# Fitting an antibody to a charged helical site on a bacteriophage protein

The site on this bacteriophage protein poses a mixed chemical problem. A small nonpolar patch lies on a helix among glutamines and charged residues, with more acids and arginines on neighbouring strands and loops. An antibody Fv has to cover this surface while compensating the polar groups it takes out of water.

Target sequence: MQTETFSEYRSCAIRTVVTTEEDGRYTAAAIVADRDGETRTLGVEGNFAESDEARDRAMELAIAWIQQRSIVSERCVRHA

Starting Fv: VH: QITLKESGPTLVKPTQTLTLTCTVSGFSLSSAFVHWIRQPPGKALEWLGVILLRGSTYYNAAFMSRLTITKDNSKNQVVLTMNNMDPVDTATYYCARPGDEPDFERYWGQGTLVTVSS VL: DIQMTQSPSSLSASVGDRVTITCKASQDIDDYLAWYQQKPGKAPKLLIYDADNLQTGVPDRFSGSGYGTDFTFTISSLQPEDIATYFCQQKYDIRLTFGQGTKLEIK

This is the structural model for those sequences.
Amino acid sequence: MQTETFSEYRSCAIRTVVTTEEDGRYTAAAIVADRDGETRTLGVEGNFAESDEARDRAMELAIAWIQQRSIVSERCVRHA
Amino acid sequence: QITLKESGPTLVKPTQTLTLTCTVSGFSLSSAFVHWIRQPPGKALEWLGVILLRGSTYYNAAFMSRLTITKDNSKNQVVLTMNNMDPVDTATYYCARPGDEPDFERYWGQGTLVTVSS
Amino acid sequence: DIQMTQSPSSLSASVGDRVTITCKASQDIDDYLAWYQQKPGKAPKLLIYDADNLQTGVPDRFSGSGYGTDFTFTISSLQPEDIATYFCQQKYDIRLTFGQGTKLEIK
């Protein structure tokens, strides 16, 4: 089972995806848009006992990825 | 105004554990994250790892079995611990953070040379 | 891991020469590449970010180009103060990797 959460950081769209594994643990990924409008999937290392923790780690990785790029707020977000 | 400074021992014996501290100033570790990078004498830079804003760590696969990065936001410190040191680990160790604009590693500490020798 | 292969490993040129250094990524990294200058005993200094953008305060004789896997760094007219080692770095992945460096000397 997967759940998705949509968030924003510096006007960059972030989609977090949390997957419930067969053993009841959780894995996560973040999908972020770069300044050219292309999306990137960022895989979170490890697995977690709580879905909220998995989502927080995905959000953390997405924020780090945005901070490491030359992404200006206007160019990061595509209009809905 | 933004500064990073590495501190710790300059000489370590083989098999010992190295602990280095990066002390930061001019920014909060809750708003910027810090990489550890080393450079063996006369050789290329090697990325060791990074600690993210909420404490997640990512490590170079070649070092991940013996490398730990932690931080204490209230002390403005990021700590590198590296177990089982070997003479090939002799290098200058840097902490570095991304620039706000640009977001590449603009701010580097001065580096600290760590020699691993019997 | 994304491997960065830099060439040449060393280069000797005269003042006023055009100098070209290349960096090749083992996979497509878009334009997420930086060039650094490092002088002996000093930390690296960022010159170029996102493949072709000049960092503030860097002379315009320095330039970069490329997208995907093949990147070029150029000094249009070499100056005596440009003696240094030059590195590329990718940030396509949170796990940074660097080229092995090019040592630049003046004849």
């Amino acid at each position: 089972m997967q759940t998705e959460t949509f968030s924003e950081y510096r006007s960059c769209a972030i989609r977090t995806v949390v997957t419930t594994e067969e053993d009841g643990r959780y894995t996560a990924a973040a999908i972020v848009a770069d300044r050219d409008g292309e999306t990137r999937t960022l895989g979170v290392e490890g697995n977690f006992a709580e879905s909220d923790e998995a989502r927080d780690r995905a959000m953390e990785l997405a924020i780090a990825w945005i901070q490491q790029r030359s992404i200006v707020s206007e160019r990061c977000v595509r209009h809905a | 105004q933004i500064t990073l400074k590495e501190s710790g021992p300059t000489l370590v014996k083989p098999t010992q554990t190295l602990t280095l501290t990066c002390t930061v100033s001019g920014f909060s570790l809750s708003s910027a994250f810090v990489h550890w990078i080393r450079q063996p004498p006369g050789k290329a830079l090697e990325w060791l790892g990074v600690i993210l804003l909420r404490g997640s760590t990512y490590y170079n696969a070649a070092f991940m079995s013996r490398l730990t990065i932690t931080k204490d936001n209230s002390k403005n410190q990021v700590v590198l611990t590296m177990n089982n040191m070997d003479p090939v680990d002799t290098a200058t160790y840097y902490c570095a953070r991304p620039g706000d604009e640009p977001d590449f590693e603009r701010y580097w500490g001065q580096g600290t040379l760590v020699t691993v020798s019997s | 891991d994304i491997q960065m292969t830099q060439s040449p490993s060393s280069l000797s040129a005269s003042v006023g020469d055009r100098v070209t250094i290349t960096c090749k990524a083992s996979q497509d990294i878009d334009d997420y590449l930086a060039w650094y200058q490092q002088k002996p005993g000093k930390a690296p200094k960022l010159l170029i970010y996102d493949a072709d953008n000049l960092q503030t305060g860097v002379p315009d004789r320095f330039s970069g180009s490329g997208y995907g896997t093949d990147f070029t760094f150029t000094i249009s007219s070499l100056q005596p103060e440009d003696i240094a080692t030059y590195f590329c770095q990718q940030k396509y992945d949170i796990r940074l990797t660097f080229g092995q460096g090019t040592k630049l000397e003046i004849k």

All structures and binding outcomes here are computational predictions, and none has been measured. Numbering runs sequentially along each chain, without an antibody numbering scheme. Antibody residues are marked VH or VL, and all others belong to the target. Each design makes one edit to the parent, meaning the best design so far.

## CDR-H1 and CDR-H2 along the helix

With the starting Fv as the baseline, VH F33W sharply lowers predicted affinity. The phenylalanine in CDR-H1 rests against target A64, Q67 and Q68, whereas the tryptophan design cannot be placed reliably. The larger ring may not fit so close to the helix, and the parent stays.

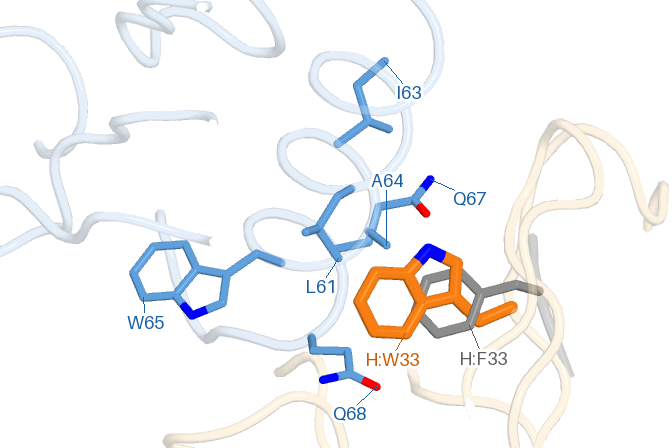
VH F33W is overlaid on the parent's pose near target A64, Q67 and Q68, with the old side chain gray, the new one orange and target residues blue. Only one of the repeated predictions is pictured each time, with dashes for its possible hydrogen bonds; the text counts only contacts that most of the models share.

For VH Y58R, the model expects binding to fall steeply. This CDR-H2 tyrosine lies against target E45 and L61. Arginine could in principle pair with the glutamate, but no dependable complex emerges. The aromatic surface probably matters more here than an added charge.

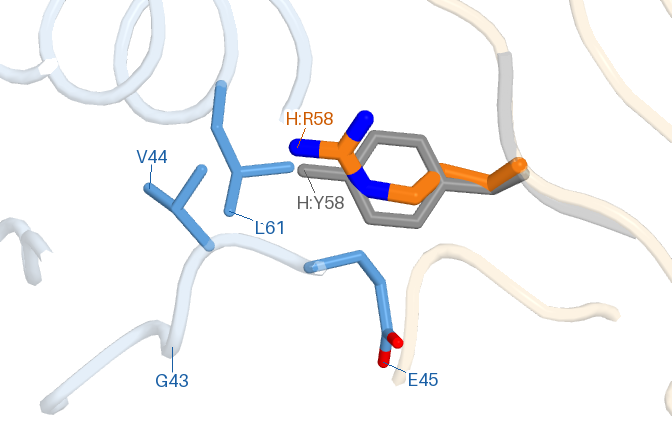
VH Y58R is overlaid on the parent's pose beside target V44, E45 and L61.

The VH S56L design is assessed next, and its predicted binding is far weaker than the parent's. Serine hydrogen-bonds to target E60 through both backbone and side chain. Leucine has no hydroxyl and would bring nonpolar bulk up to a carboxylate, a plausible cost, although the edited complex is too uncertain to confirm it.

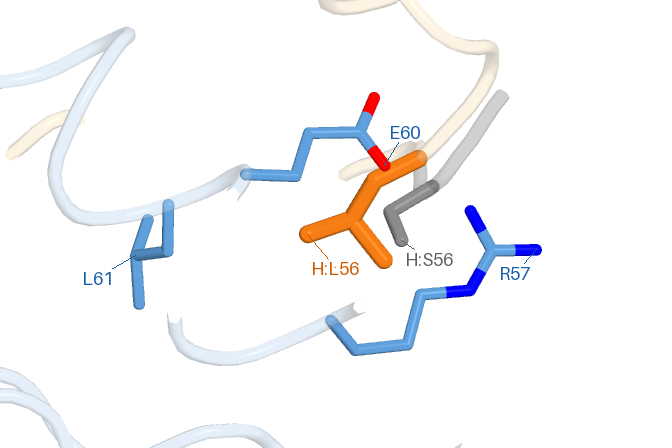
VH S56L is shown with target R57, E60 and L61.

For predicted binding, VH L52K is strongly detrimental. The leucine covers target E60, L61 and A64, and with lysine the model settles on no trustworthy arrangement. Burying a charge over the nonpolar patch likely costs more than the nearby glutamate can repay. The starting Fv remains the parent.

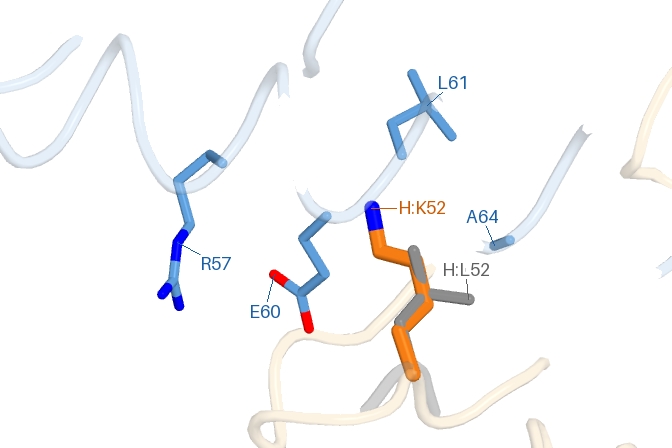
VH L52K is overlaid on the parent's pose among target R57, E60, L61 and A64.

## CDR-L3 and CDR-H2 at different turns of the helix

The computed effect of VL I94L on binding is strongly positive. Isoleucine in CDR-L3 contacts target Q68, while leucine lightly brushes L61, A64 and Q68. Elsewhere, VH D100 gains a salt bridge to target R10, and VL Y92 gains a hydrogen bond to R40 and packing against R69.

Such light local contacts hardly explain so large a gain. Moving the side chain's branch one carbon outward may let the whole Fv seat better. This design becomes the parent.

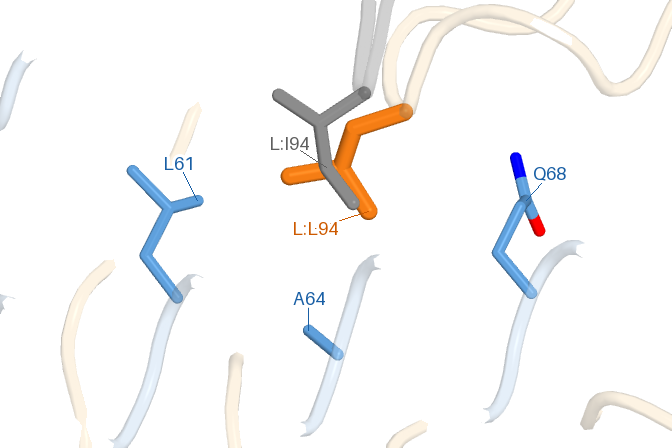
VL I94L is shown with target L61, A64 and Q68.

Relative to this new parent, VH R54N greatly lowers predicted affinity. The CDR-H2 arginine lies along target D56 and E60, forms a salt bridge with D56, and makes backbone hydrogen bonds to R57 and E60. The asparagine design yields no reliable structure. Its short polar side chain offers neither the charge nor the hydrocarbon stem of arginine, and either loss could matter.

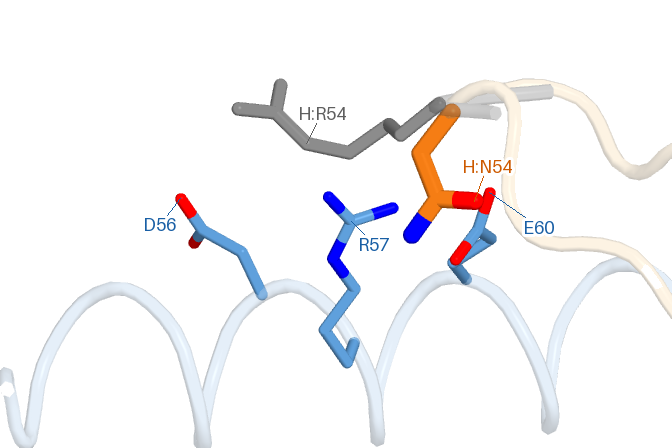
VH R54N is overlaid on the parent's pose near target D56, R57 and E60.

For VH R54L, the model expects binding to rise. Leucine gives up the salt bridge but preserves the packing against target D56 and E60 and the backbone hydrogen bonds. Read alongside asparagine, this suggests that the position needs nonpolar surface more than charge. Even acidic residues have methylene groups to pack against, and an exposed salt bridge often earns little in competition with water. The edit is carried forward.

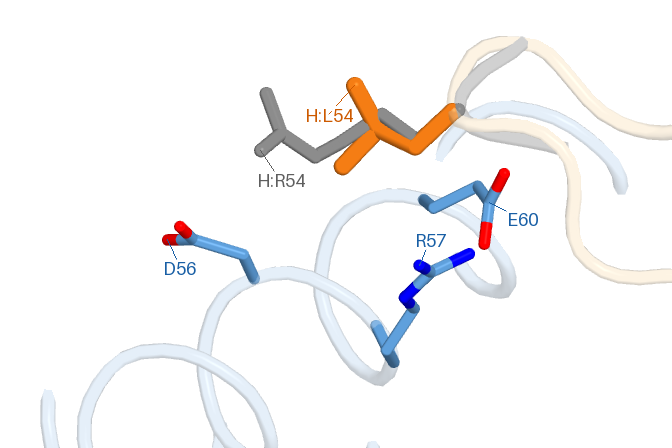
VH R54L is shown with target D56, R57 and E60.

## The CDR3 loops

In the VH D100E design, predicted binding is on par with the parent's. The CDR-H3 aspartate forms a salt bridge with target R10, which the longer glutamate only grazes, and VL D30 now sits near the like charge of target D36. The bridge appears dispensable, so it is unlikely to explain the earlier gain from VL I94L. The parent is unchanged.

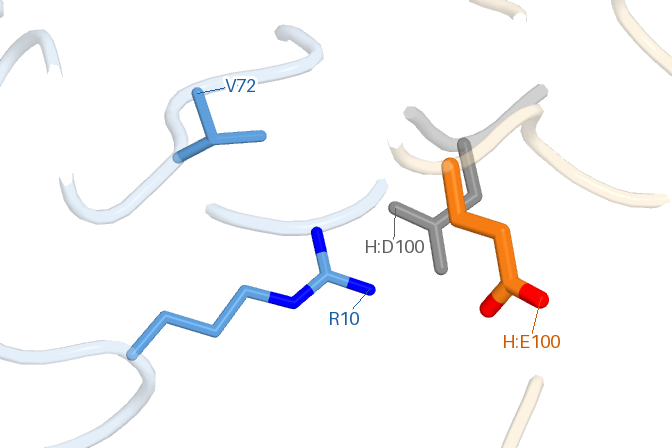
VH D100E is shown with target R10 and V72.

For modelled binding, VL L94N is detrimental. Where leucine makes only light contact, asparagine hydrogen-bonds to the backbone of target L61 and W65 and packs against A64 and W65. Neighbouring CDR-L3 residues gain backbone hydrogen bonds too. However, VL K91 loses its packing with Q68, VL Y92 its packing with R69, and VH D100 its salt bridge.

Added hydrogen bonds need not help, because an amide must shed water to form them. That cost may be too high beside this nonpolar patch, and leucine stays.

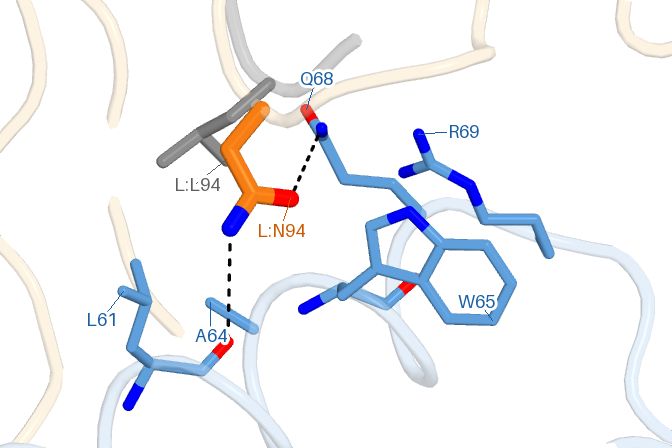
VL L94N is shown with target L61, A64, W65, Q68 and R69.

## CDR-L2 and CDR-L1 at the charged rim

The predicted effect of VL N53S on binding is neutral. Neither asparagine nor serine at this CDR-L2 position keeps a lasting contact with the target, so there is apparently little to gain or lose. The edit is not kept.

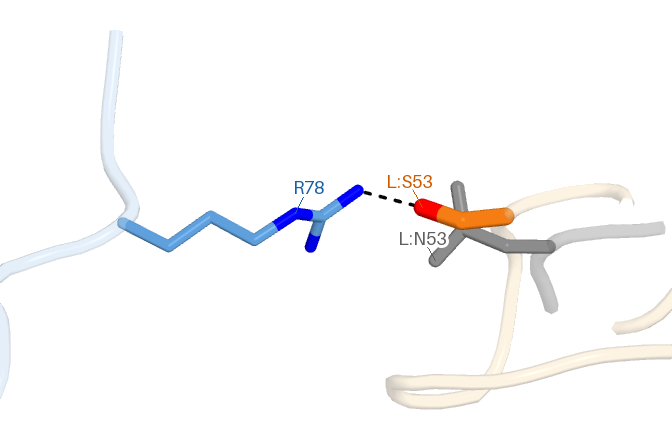
VL N53S is shown with target R78.

Against the parent, VL D30Y keeps predicted affinity at baseline. The CDR-L1 aspartate sits close to the like charge of target D34 but also pairs with R40. Tyrosine exchanges both for contact with E38, while VL Y32 loses its packing against D34. These gains and losses may cancel, and the parent stands.

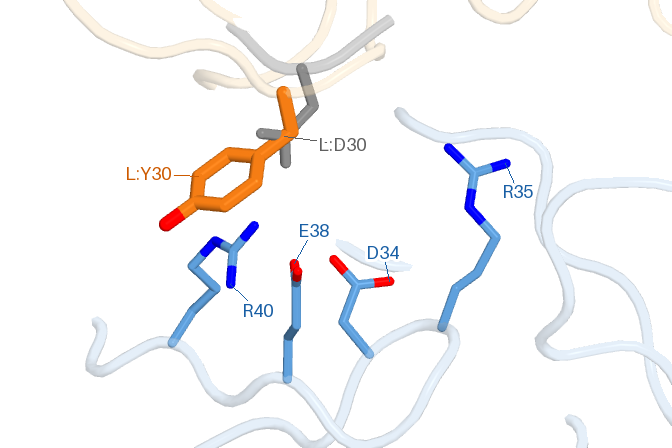
VL D30Y is shown with target D34, R35, E38 and R40.

## The helix face and its surroundings

For VH F33I, the model expects binding to strengthen. Phenylalanine spans target A64, Q67 and Q68, whereas isoleucine packs against A64 and makes a backbone hydrogen bond to Q67. VL L96 now reaches Q68, and VL D30 loses its salt bridge to R40. Together with the tryptophan result, this suggests a tight space where a smaller hydrophobic side chain lets the surrounding loops settle. This design becomes the parent.

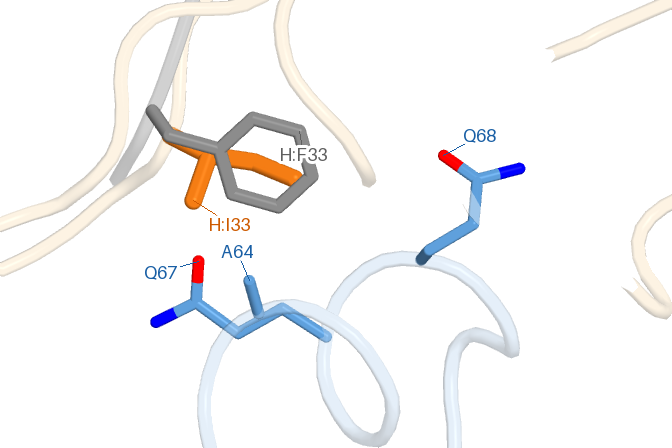
VH F33I is shown with target A64, Q67 and Q68.

VL N53S is assessed again on this parent, and predicted binding is about the same. The position still has no stable target partner. VH S56 loses its backbone hydrogen bond to E60 and VL D30 is no longer close to E38, but these distant shifts have no evident net effect. Asparagine stays.

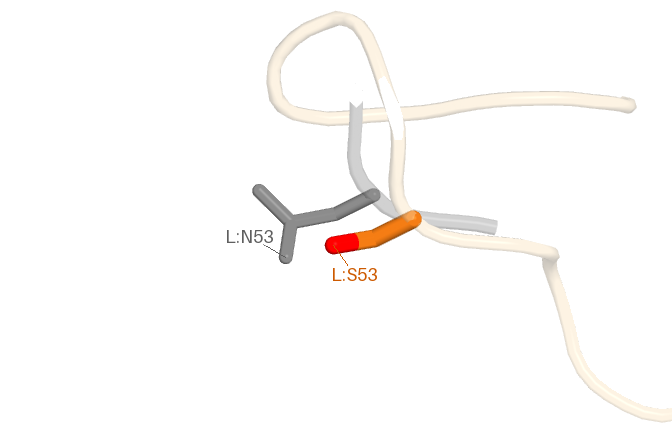
VL N53S is shown with no target residue near enough to draw.

For predicted binding, VH L53I is neutral. Both isomers rest against target I63, so this CDR-H2 contact seems indifferent to where the side chain branches, unlike VL position 94. The parent keeps leucine.

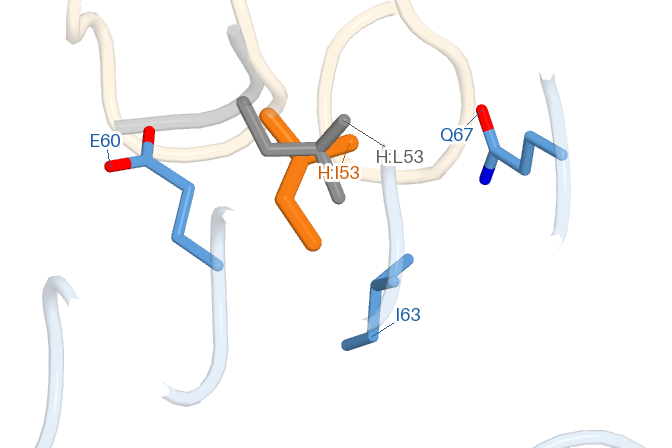
VH L53I is shown with target E60, I63 and Q67.

The computed effect of VL D50S on binding is neutral. The CDR-L2 aspartate forms salt bridges with target R35 and R75, while serine only skims R75. These ion pairs may return about as much as they cost in lost hydration. The edit is not carried forward.

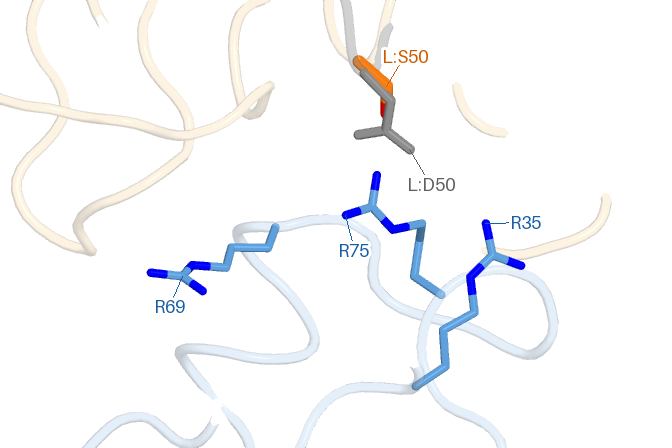
VL D50S is shown with target R35, R69 and R75.

With the parent as the baseline, VH D100I leaves predicted affinity level. Isoleucine replaces the salt bridge to target R10 with packing against R10 and Q67. Its neighbour VH E101 gains hydrogen bonds to target S73, and VL D30 is no longer near E38. The position appears to tolerate both acidic and nonpolar side chains, and the parent is retained.

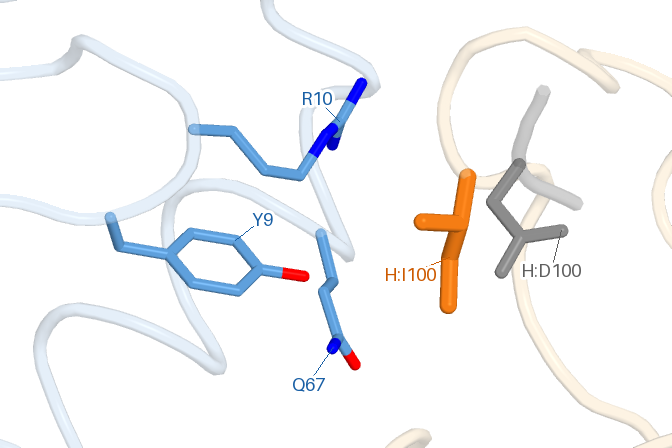
VH D100I is shown with target Y9, R10 and Q67.

## The whole interface

The best design overall is VH F33I + VH R54L + VL I94L, which is predicted to bind far more strongly than the starting Fv and has a confidently modelled interface.

Final Fv: VH: QITLKESGPTLVKPTQTLTLTCTVSGFSLSSAIVHWIRQPPGKALEWLGVILLLGSTYYNAAFMSRLTITKDNSKNQVVLTMNNMDPVDTATYYCARPGDEPDFERYWGQGTLVTVSS VL: DIQMTQSPSSLSASVGDRVTITCKASQDIDDYLAWYQQKPGKAPKLLIYDADNLQTGVPDRFSGSGYGTDFTFTISSLQPEDIATYFCQQKYDLRLTFGQGTKLEIK

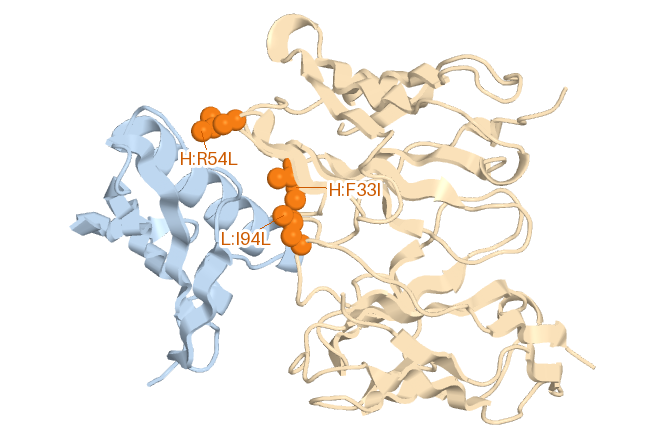
The final complex shows the target in pale blue and the Fv in pale orange, with the side chains of VH I33, VH L54 and VL L94 as orange spheres.

The predictions favor medium-sized aliphatic side chains along the target helix: isoleucine at VH 33 against A64, leucine at VH 54 against D56 and E60, and leucine at VL 94 against A64 and Q68. They also favor keeping nonpolar VH L52 over L61 and A64, aromatic VH Y58 against E45 and L61, and the small hydroxyl of VH S56 beside E60, though each of these is compared with only one alternative.

They disfavor a larger ring at VH 33, nonpolar bulk at VH 56, positive charge at VH 52 or VH 58, and a short amide at VH 54 or VL 94. The surrounding salt bridges from VL D30, VL D50 and VH D100 can each be given up with little predicted change. On this highly charged target, the models reward a close nonpolar fit to the helix more than matching charges around it.